Side-chain requirements of a nanobody against the arsenical resistance operon repressor

The target was the arsenical resistance operon repressor from Bacillales.

Target sequence: MNGMKPVEIFKALGNDTRLQILEWLKDPEKHFSPQPEEVSDFQQAGVCVTQFHKKLNVTQSTASQHLTILLRAGLVTAKRHGRWTYYKRNEEAFHQLKGMIEHDV

Starting nanobody, numbered sequentially rather than by an antibody scheme: EVQLVESGGGLVQPGRSLTLSCAASGFTPGILIMGWYRQAPGKQRELVAAIMFDSIYIADSVKGRFTISRDNAKNSIYLQMNSLRPEDTALYYCAAVVAGSDIFHRYWGQGTQVTVSS

Here is the predicted structure of the unmutated complex.
């Protein structure tokens, strides 16, 4: 697991809210509102941090805490655009974790 | 059919020990994480301990008292609970996380009650 830290993965995947965030990020066009023109392509830009607190009906601070846990585990990637951070699911990490299960059989 | 079957719960006095077991069946491919959650009355379910490959997580609230182990031949995990306290009283759930084709899936057992009381 070079590049992934097991303790961070345990934290990240042990919460229903974070599992829900990862599910939404698999197919963000189905779950999130359109974004401004410069960041309108979810596959390029990711989903703005502000969309998560609205969809979860929690404070922005709480949503940011969940996203930080996912980021530290390597399960999402983050990109800054202007004053906001945008998040995507880390597809390479997902592939690596699946590969480890298949080898551990 | 995916199944998680917990056992080992019961009523014990403070300071005593219990071992919880969870046997998993029907998972293909293998399980990424197995672990234990607990839910006390009126509280949210919390992660207690988990195991992923060779890595172990134990919650701070139970460090030094609880340990987790795995028997791959039986596809089972165990939670050893020592020096039990009344605040450990809860319904304990086994959980398993698999990486599916597209997303992570978490499965729950039915739970086993642990009650610590004089």
């Amino acid at each position: 697991m070079n590049g992934m830290k097991p303790v961070e993965i345990f934290k990240a995947l042990g919460n229903d809210t974070r599992l829900q965030i990862l599910e939404w990020l698999k197919d963000p066009e189905k779950h999130f509102s359109p974004q401004p023109e410069e960041v309108s392509d979810f596959q390029q830009a990711g989903v703005c941090v502000t969309q998560f607190h609205k969809k979860l009906n929690v404070t922005q601070s709480t949503a940011s805490q969940h996203l930080t846990i996912l980021l530290r585990a390597g399960l999402v990637t983050a990109k800054r655009h202007g004053r906001w951070t945008y998040y995507k699911r880390n597809e390479e990490a997902f592939h690596q974790l699946k590969g480890m299960i298949e080898h551990d059989v | 059919e995916v199944q998680l079957v917990e056992s080992g719960g019961g009523l014990v006095q403070p300071g005593r020990s219990l071992t919880l077991s969870c046997a998993a069946s029907g998972f293909t491919p293998g399980i990424l994480i197995m672990g234990w959650y607990r839910q006390a009355p009126g509280k949210q379910r919390e992660l207690v301990a988990a195991i992923m490959f060779d890595s172990i997580y134990i919650a701070d609230s139970v460090k030094g008292r609880f340990t987790i182990s795995r028997d791959n031949a039986k596809n089972s995990i165990y939670l050893q609970m020592n020096s039990l306290r009344p605040e450990d009283t809860a319904l304990y759930y086994c959980a398993a996380v698999v990486a599916g084709s597209d997303i992570f899936h978490r499965y729950w057992g039915q739970g086993t009650q642990v009650t610590v009381s004089s």

All structures and outcomes described here were computational predictions, and none was tested experimentally.

1. The first trial introduced Ser55His in CDR2 of the starting design, where serine lay against target Pro6 and Phe10. Incorporating the mutation was predicted to raise affinity greatly, and the variant became the reference. Histidine touched the same two residues, so its advantage probably came from covering their rings more fully than a small serine could.

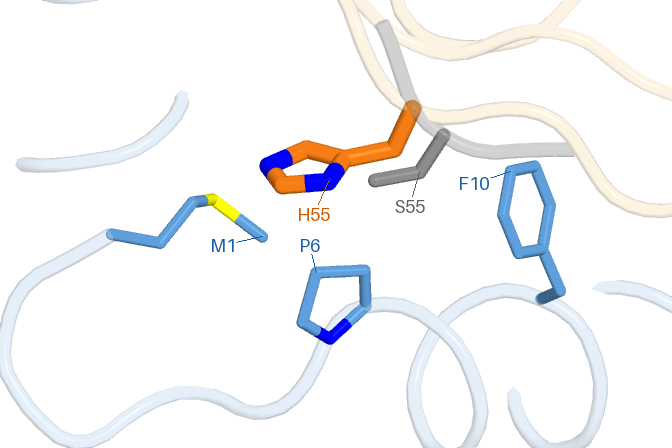
Ser55His beside target Met1, Pro6 and Phe10, with the old side chain in gray, the new one in orange and target residues in blue. Throughout, dashed lines are the polar contacts of just the one model drawn; the text goes by what most predictions agree on, which may be fewer bonds.

2. Phe104Leu altered a CDR3 residue that packed against target Leu13, Leu22, Phe94 and Leu97. The computed verdict was a large loss relative to the reference. No reliable bound arrangement emerged, which suggested that this version of the binder depended on the bulk or shape of the phenyl ring to engage the hydrophobic patch.

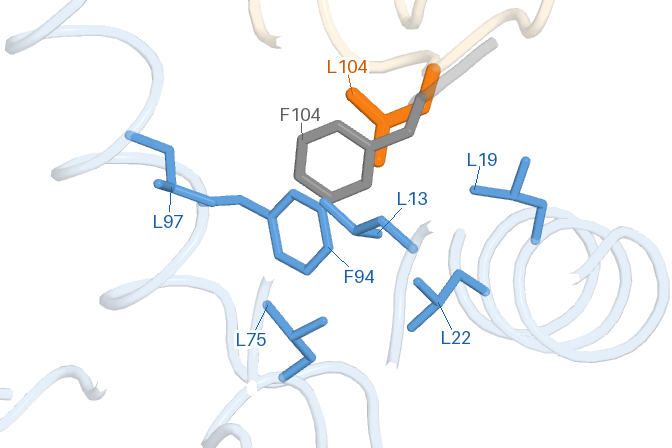
Phe104Leu among target Leu13, Leu19, Leu22, Phe94 and Leu97.

3. Arg106Met replaced a CDR3 arginine that hydrogen-bonded to the backbone of target Gly14, touched Gly14 and Asn15, and formed a salt bridge with Asp16. The resulting binder was predicted to be far weaker than the reference. It could not be placed with confidence, plausibly because methionine, although long, supplies neither a positive charge nor a side-chain hydrogen-bond donor.

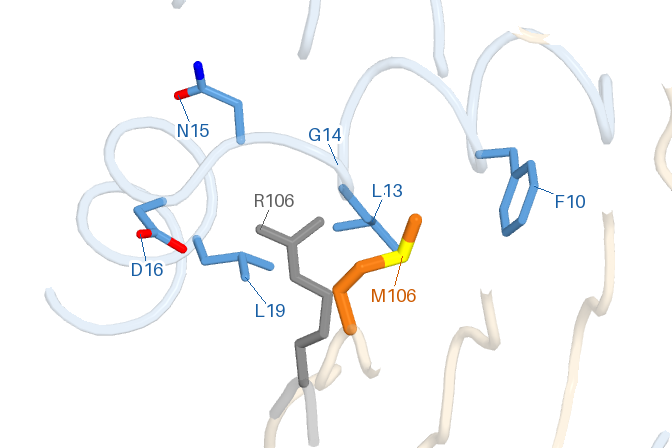
Arg106Met near target Gly14, Asn15 and Asp16.

4. Tyr57Leu changed a CDR2 residue that rested on target Phe10. In the model, the mutation disfavored complex formation. Leucine still reached Phe10, which suggested that a second aromatic ring suited this target residue better than a branched aliphatic group did.

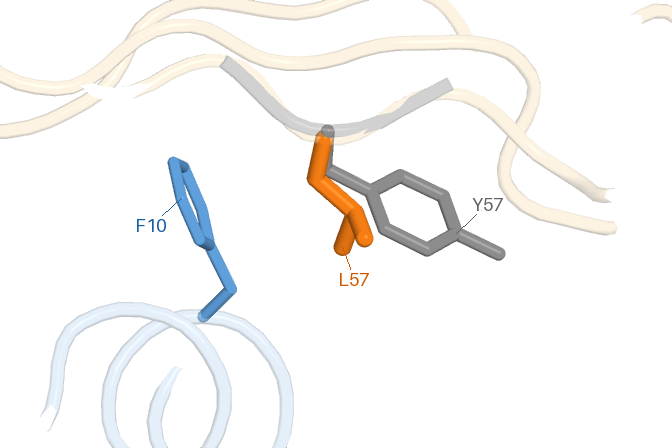
Tyr57Leu next to target Phe10.

5. Phe104Met put a flexible side chain in place of the ring that contacted target Leu13, Leu22, Phe94 and Leu97. Incorporating it was predicted to reduce affinity sharply. As with leucine, the binding geometry became uncertain, so hydrophobic character alone appeared insufficient at this position in this reference.

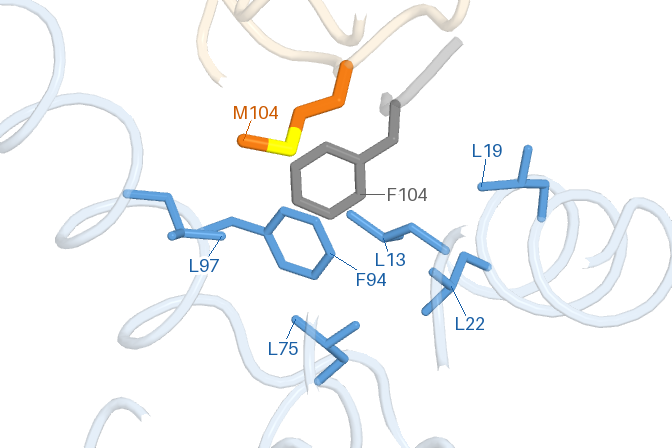
Phe104Met among target Leu13, Leu22, Phe94 and Leu97.

6. Gly30Ala added a methyl group in CDR1, where glycine only grazed target Ile101. The modelled result was a large loss. Alanine made fuller contact with Ile101, so the contacts did not explain the outcome. The loop may have needed a backbone conformation that glycine adopts more readily.

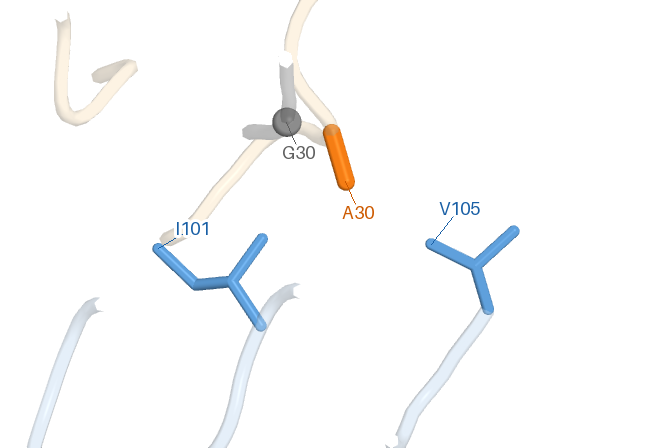
Gly30Ala beside target Ile101 and Val105.

7. Phe53Ser removed a CDR2 ring that lay against target Met1, Met100, Ile101 and Asp104. The binder carrying it was computed to be much weaker than the reference. Serine merely brushed Met100 and Asp104, and the lost packing was the likely cause. Binder His55 also lost target Phe10, and new contacts from binder Leu47 to Phe10 and from binder Arg106 to the target Leu13 backbone did not compensate.

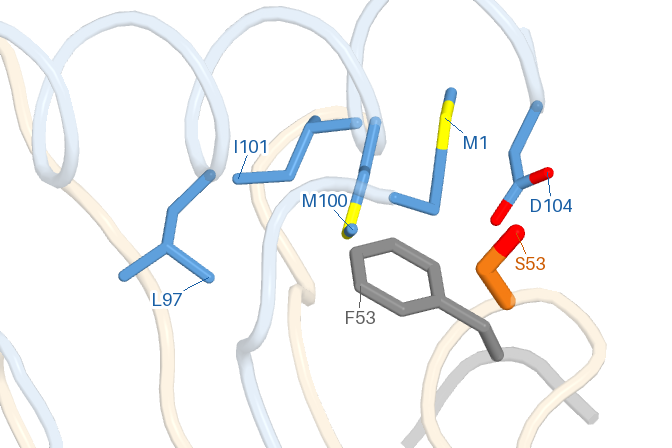
Phe53Ser with target Met1, Met100, Ile101 and Asp104.

8. His55Phe exchanged the histidine on target Pro6 and Phe10 for a larger, nonpolar ring. The mutation was predicted to disfavor complex formation strongly. No dependable complex was obtained, implying that aromaticity alone did not account for the benefit of histidine, whose smaller size or polar nitrogens probably mattered.

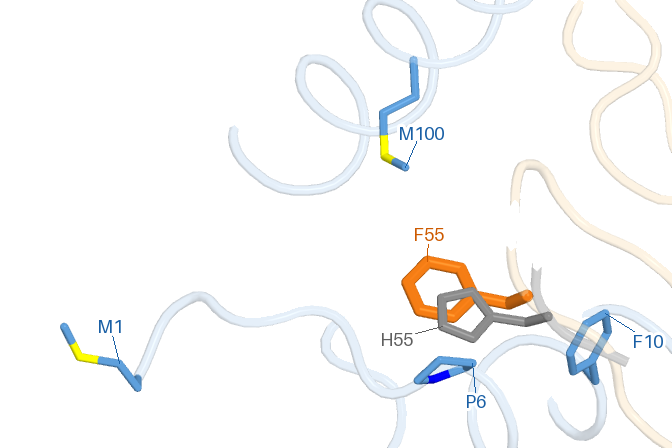
His55Phe near target Met1, Pro6, Phe10 and Met100.

9. Gly100Arg changed a CDR3 glycine whose backbone hydrogen-bonded to target Lys98. Incorporating it was predicted to boost affinity, and Ser55His/Gly100Arg became the reference. The arginine itself had no persistent target contact. The backbone hydrogen bond of binder Ser101 moved from target Lys98 to Lys26, while binder Leu32 and Phe53 lost target Leu97 and Met1, respectively. These changes did not clearly explain the gain, which may have reflected an altered loop conformation.

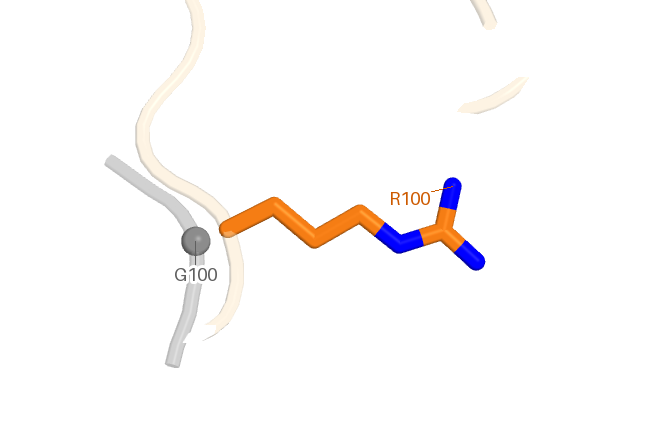
Gly100Arg, with no target residue close enough to be drawn.

10. Ala50Ile enlarged a CDR2 residue that sat against target Phe10. The computed verdict was a large loss. The binder no longer had a well-defined position on the target, most simply because a β-branched side chain may not have fitted where a methyl group already touched the ring.

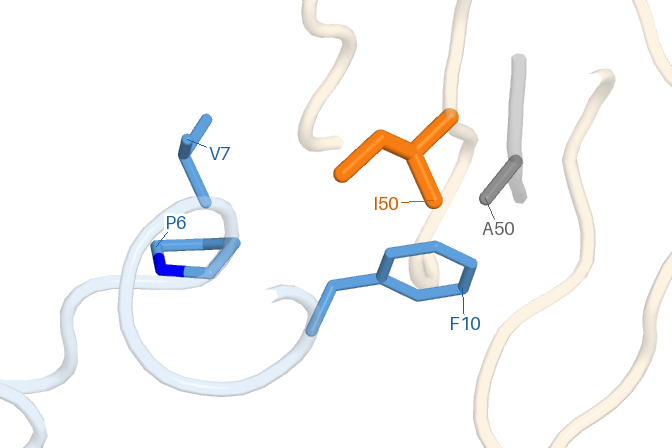
Ala50Ile beside target Pro6, Val7 and Phe10.

11. Ile33Leu moved the branch point of a CDR1 side chain that contacted target Phe10 and Leu13. This binder was predicted to be weaker than the reference. Both contacts survived and binder Phe53 regained target Met1, leaving the loss unexplained by the contacts. Isoleucine may simply have had the better shape.

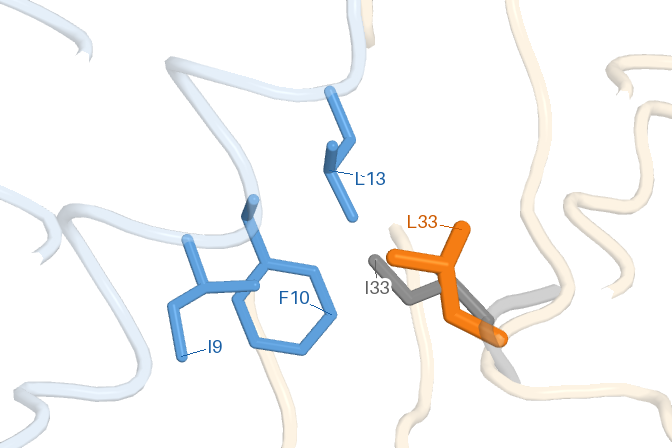
Ile33Leu with target Ile9, Phe10 and Leu13.

12. His55Ser restored the starting residue where histidine touched target Pro6 and Phe10. The reversion disfavored formation of the modelled complex. Serine kept Pro6 but lost Phe10, although binder Phe104 gained target Leu19. This supported the inference that histidine contributed by covering Phe10.

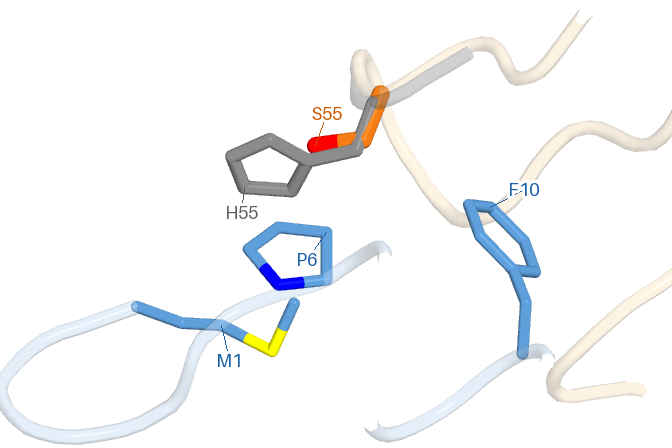
His55Ser beside target Met1, Pro6 and Phe10.

13. Met52Leu shortened a CDR2 side chain that spanned target Met1, Pro6, Ile9 and Phe10. Incorporating it was expected to lower affinity greatly. Leucine retained the helical residues but no longer reached Met1, suggesting that the length and flexibility of methionine suited the target's N-terminal surface.

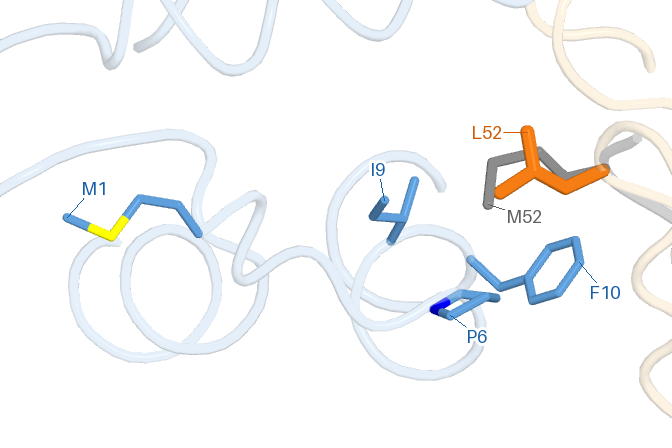
Met52Leu among target Met1, Pro6, Ile9 and Phe10.

14. Phe53Lys introduced a positive charge where the ring touched target Met100, Ile101 and Asp104. The computed verdict was neutral, and the reference was retained. Lysine contacted only Met100, but binder Leu32, Met52 and Phe104 gained target Leu97, Met100 and Leu19, respectively. These contacts, together with an aliphatic stem that serine lacks, may have offset the missing ring.

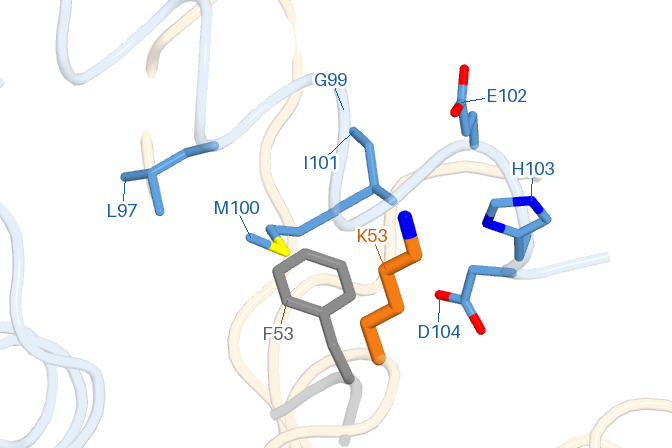
Phe53Lys near target Leu97, Met100, Ile101 and Asp104.

15. Ala99Leu extended a CDR3 residue that scarcely reached target Ile101. The binder with this mutation was predicted to be stronger, and Ser55His/Ala99Leu/Gly100Arg became the reference. Leucine packed against target Phe94, Lys98 and Ile101, probably burying a helical face that alanine had left uncovered. Binder Leu32, Asp102 and Phe104 also gained packing with target Leu97, Arg89 and Leu19, respectively.

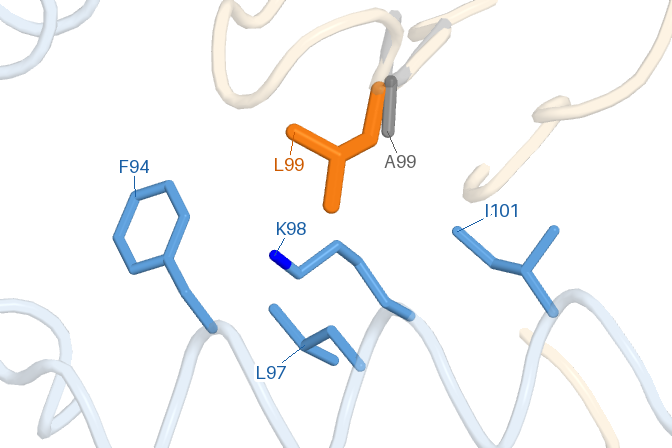
Ala99Leu alongside target Phe94, Leu97, Lys98 and Ile101.

16. Ser101Trp placed a large ring on a CDR3 residue whose backbone hydrogen-bonded to target Lys26. Predicted complex formation was essentially unaffected, and the mutation was not kept. The hydrogen bond persisted, while binder Asp102 shifted its packing from target Arg89 to Lys98. The side chain probably mattered little because this position acted through its backbone.

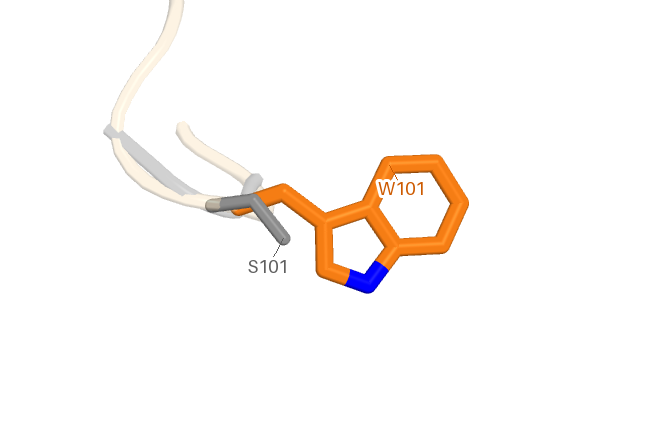
Ser101Trp, with no target residue near enough to be shown.

17. Phe104Tyr added a hydroxyl to the ring that now contacted target Leu13, Leu19, Leu22 and Phe94. Incorporating it was predicted to reduce affinity. Tyrosine lost Leu19, and neighboring contacts rearranged: among other changes, binder Ser101 lost its bond to target Lys26, and binder Asp102 traded a salt bridge with target Lys98 for one with Lys26. The hydroxyl was probably poorly accommodated in the nonpolar site.

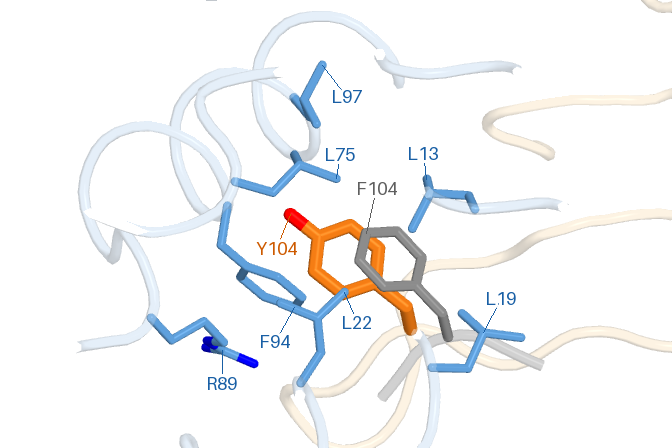
Phe104Tyr among target Leu13, Leu19, Leu22, Arg89 and Phe94.

18. Phe104Leu was tested again, now alongside binder Leu99 and Arg100, replacing the ring on target Leu13, Leu19, Leu22 and Phe94. The modelled verdict was neutral, and phenylalanine was retained. Leucine kept all these partners except Leu22, while binder Asp102 lost its packing on target Arg89. The contrast with trial 2 suggested that the altered CDR3 depended less on the ring, although neither intervening mutation could be credited alone.

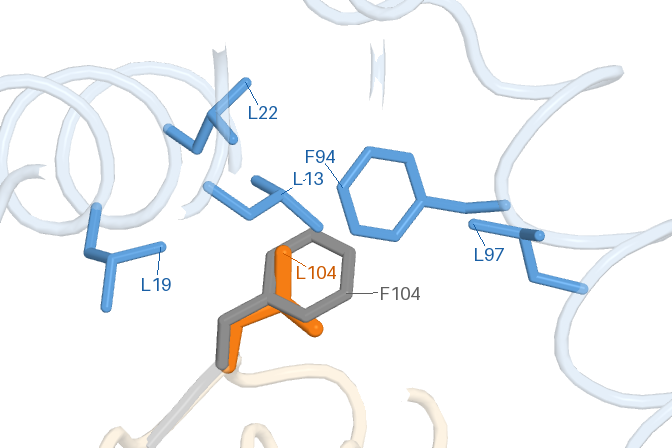
Phe104Leu with target Leu13, Leu19, Leu22, Phe94 and Leu97.

19. Phe53Lys was repeated with binder Leu99 present, again replacing the ring on target Met100, Ile101 and Asp104. This binder was predicted to be weaker than the reference. Lysine touched only Met100, and binder Ile33 lost target Leu13, although binder Leu47, Met52 and Tyr57 gained target Phe10, Met100 and Val7, respectively. The contacts with target Leu97 and Leu19 gained in trial 14 were already present, perhaps leaving less scope for compensation.

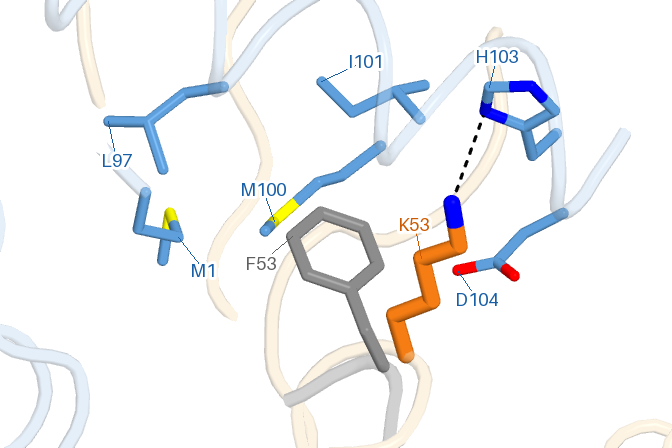
Phe53Lys beside target Met1, Met100, Ile101 and Asp104.

The best design overall was Ser55His/Ala99Leu/Gly100Arg, which had a confidently modelled interface and was predicted to bind far better than the starting nanobody.

Its sequence was: EVQLVESGGGLVQPGRSLTLSCAASGFTPGILIMGWYRQAPGKQRELVAAIMFDHIYIADSVKGRFTISRDNAKNSIYLQMNSLRPEDTALYYCAAVVLRSDIFHRYWGQGTQVTVSS

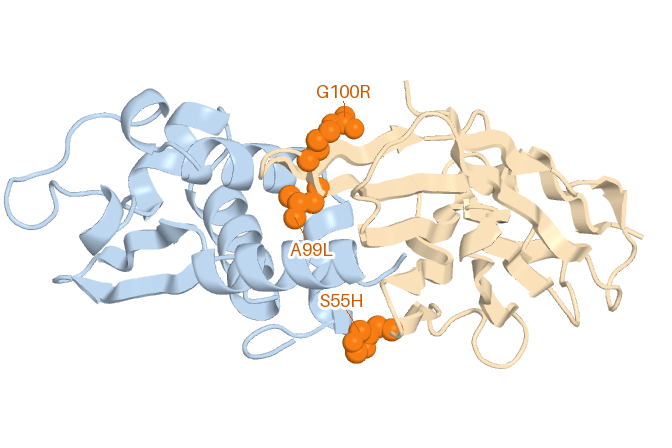
The whole final complex, with the target in pale blue, the binder in pale orange and the side chains of Ser55His/Ala99Leu/Gly100Arg as orange spheres.

Taken together, the predictions favored a closely fitted hydrophobic interface bordered by charged contacts. Around target Phe10, they favored binder Ile33, a small Ala50, a long and flexible Met52, the compact polar ring of His55 and an aromatic Tyr57. Along the target helix from Phe94 to Ile101, they favored nonpolar coverage by binder Leu32, Phe53 and Leu99. Binder Phe104 was the most dependable partner for target Leu13, Leu19, Leu22 and Phe94, with leucine matching it only in the altered CDR3.

Among polar positions, the models favored binder Arg106 against target Gly14 and Asp16. They also placed binder Asp102 against target Arg89 and Lys98, and framework Arg70 against target Asp104, although neither binder residue was varied. Arginine was preferred to glycine at binder position 100 without lasting target contact, whereas position 101 accepted serine or tryptophan. The predictions argued against enlarging binder Gly30 or Ala50, shortening Met52, removing the ring of Phe53 or Tyr57, placing phenylalanine at position 55, adding a hydroxyl to Phe104 or neutralizing Arg106. They also cautioned against assuming that a mutation tolerated in one reference would be tolerated in the next.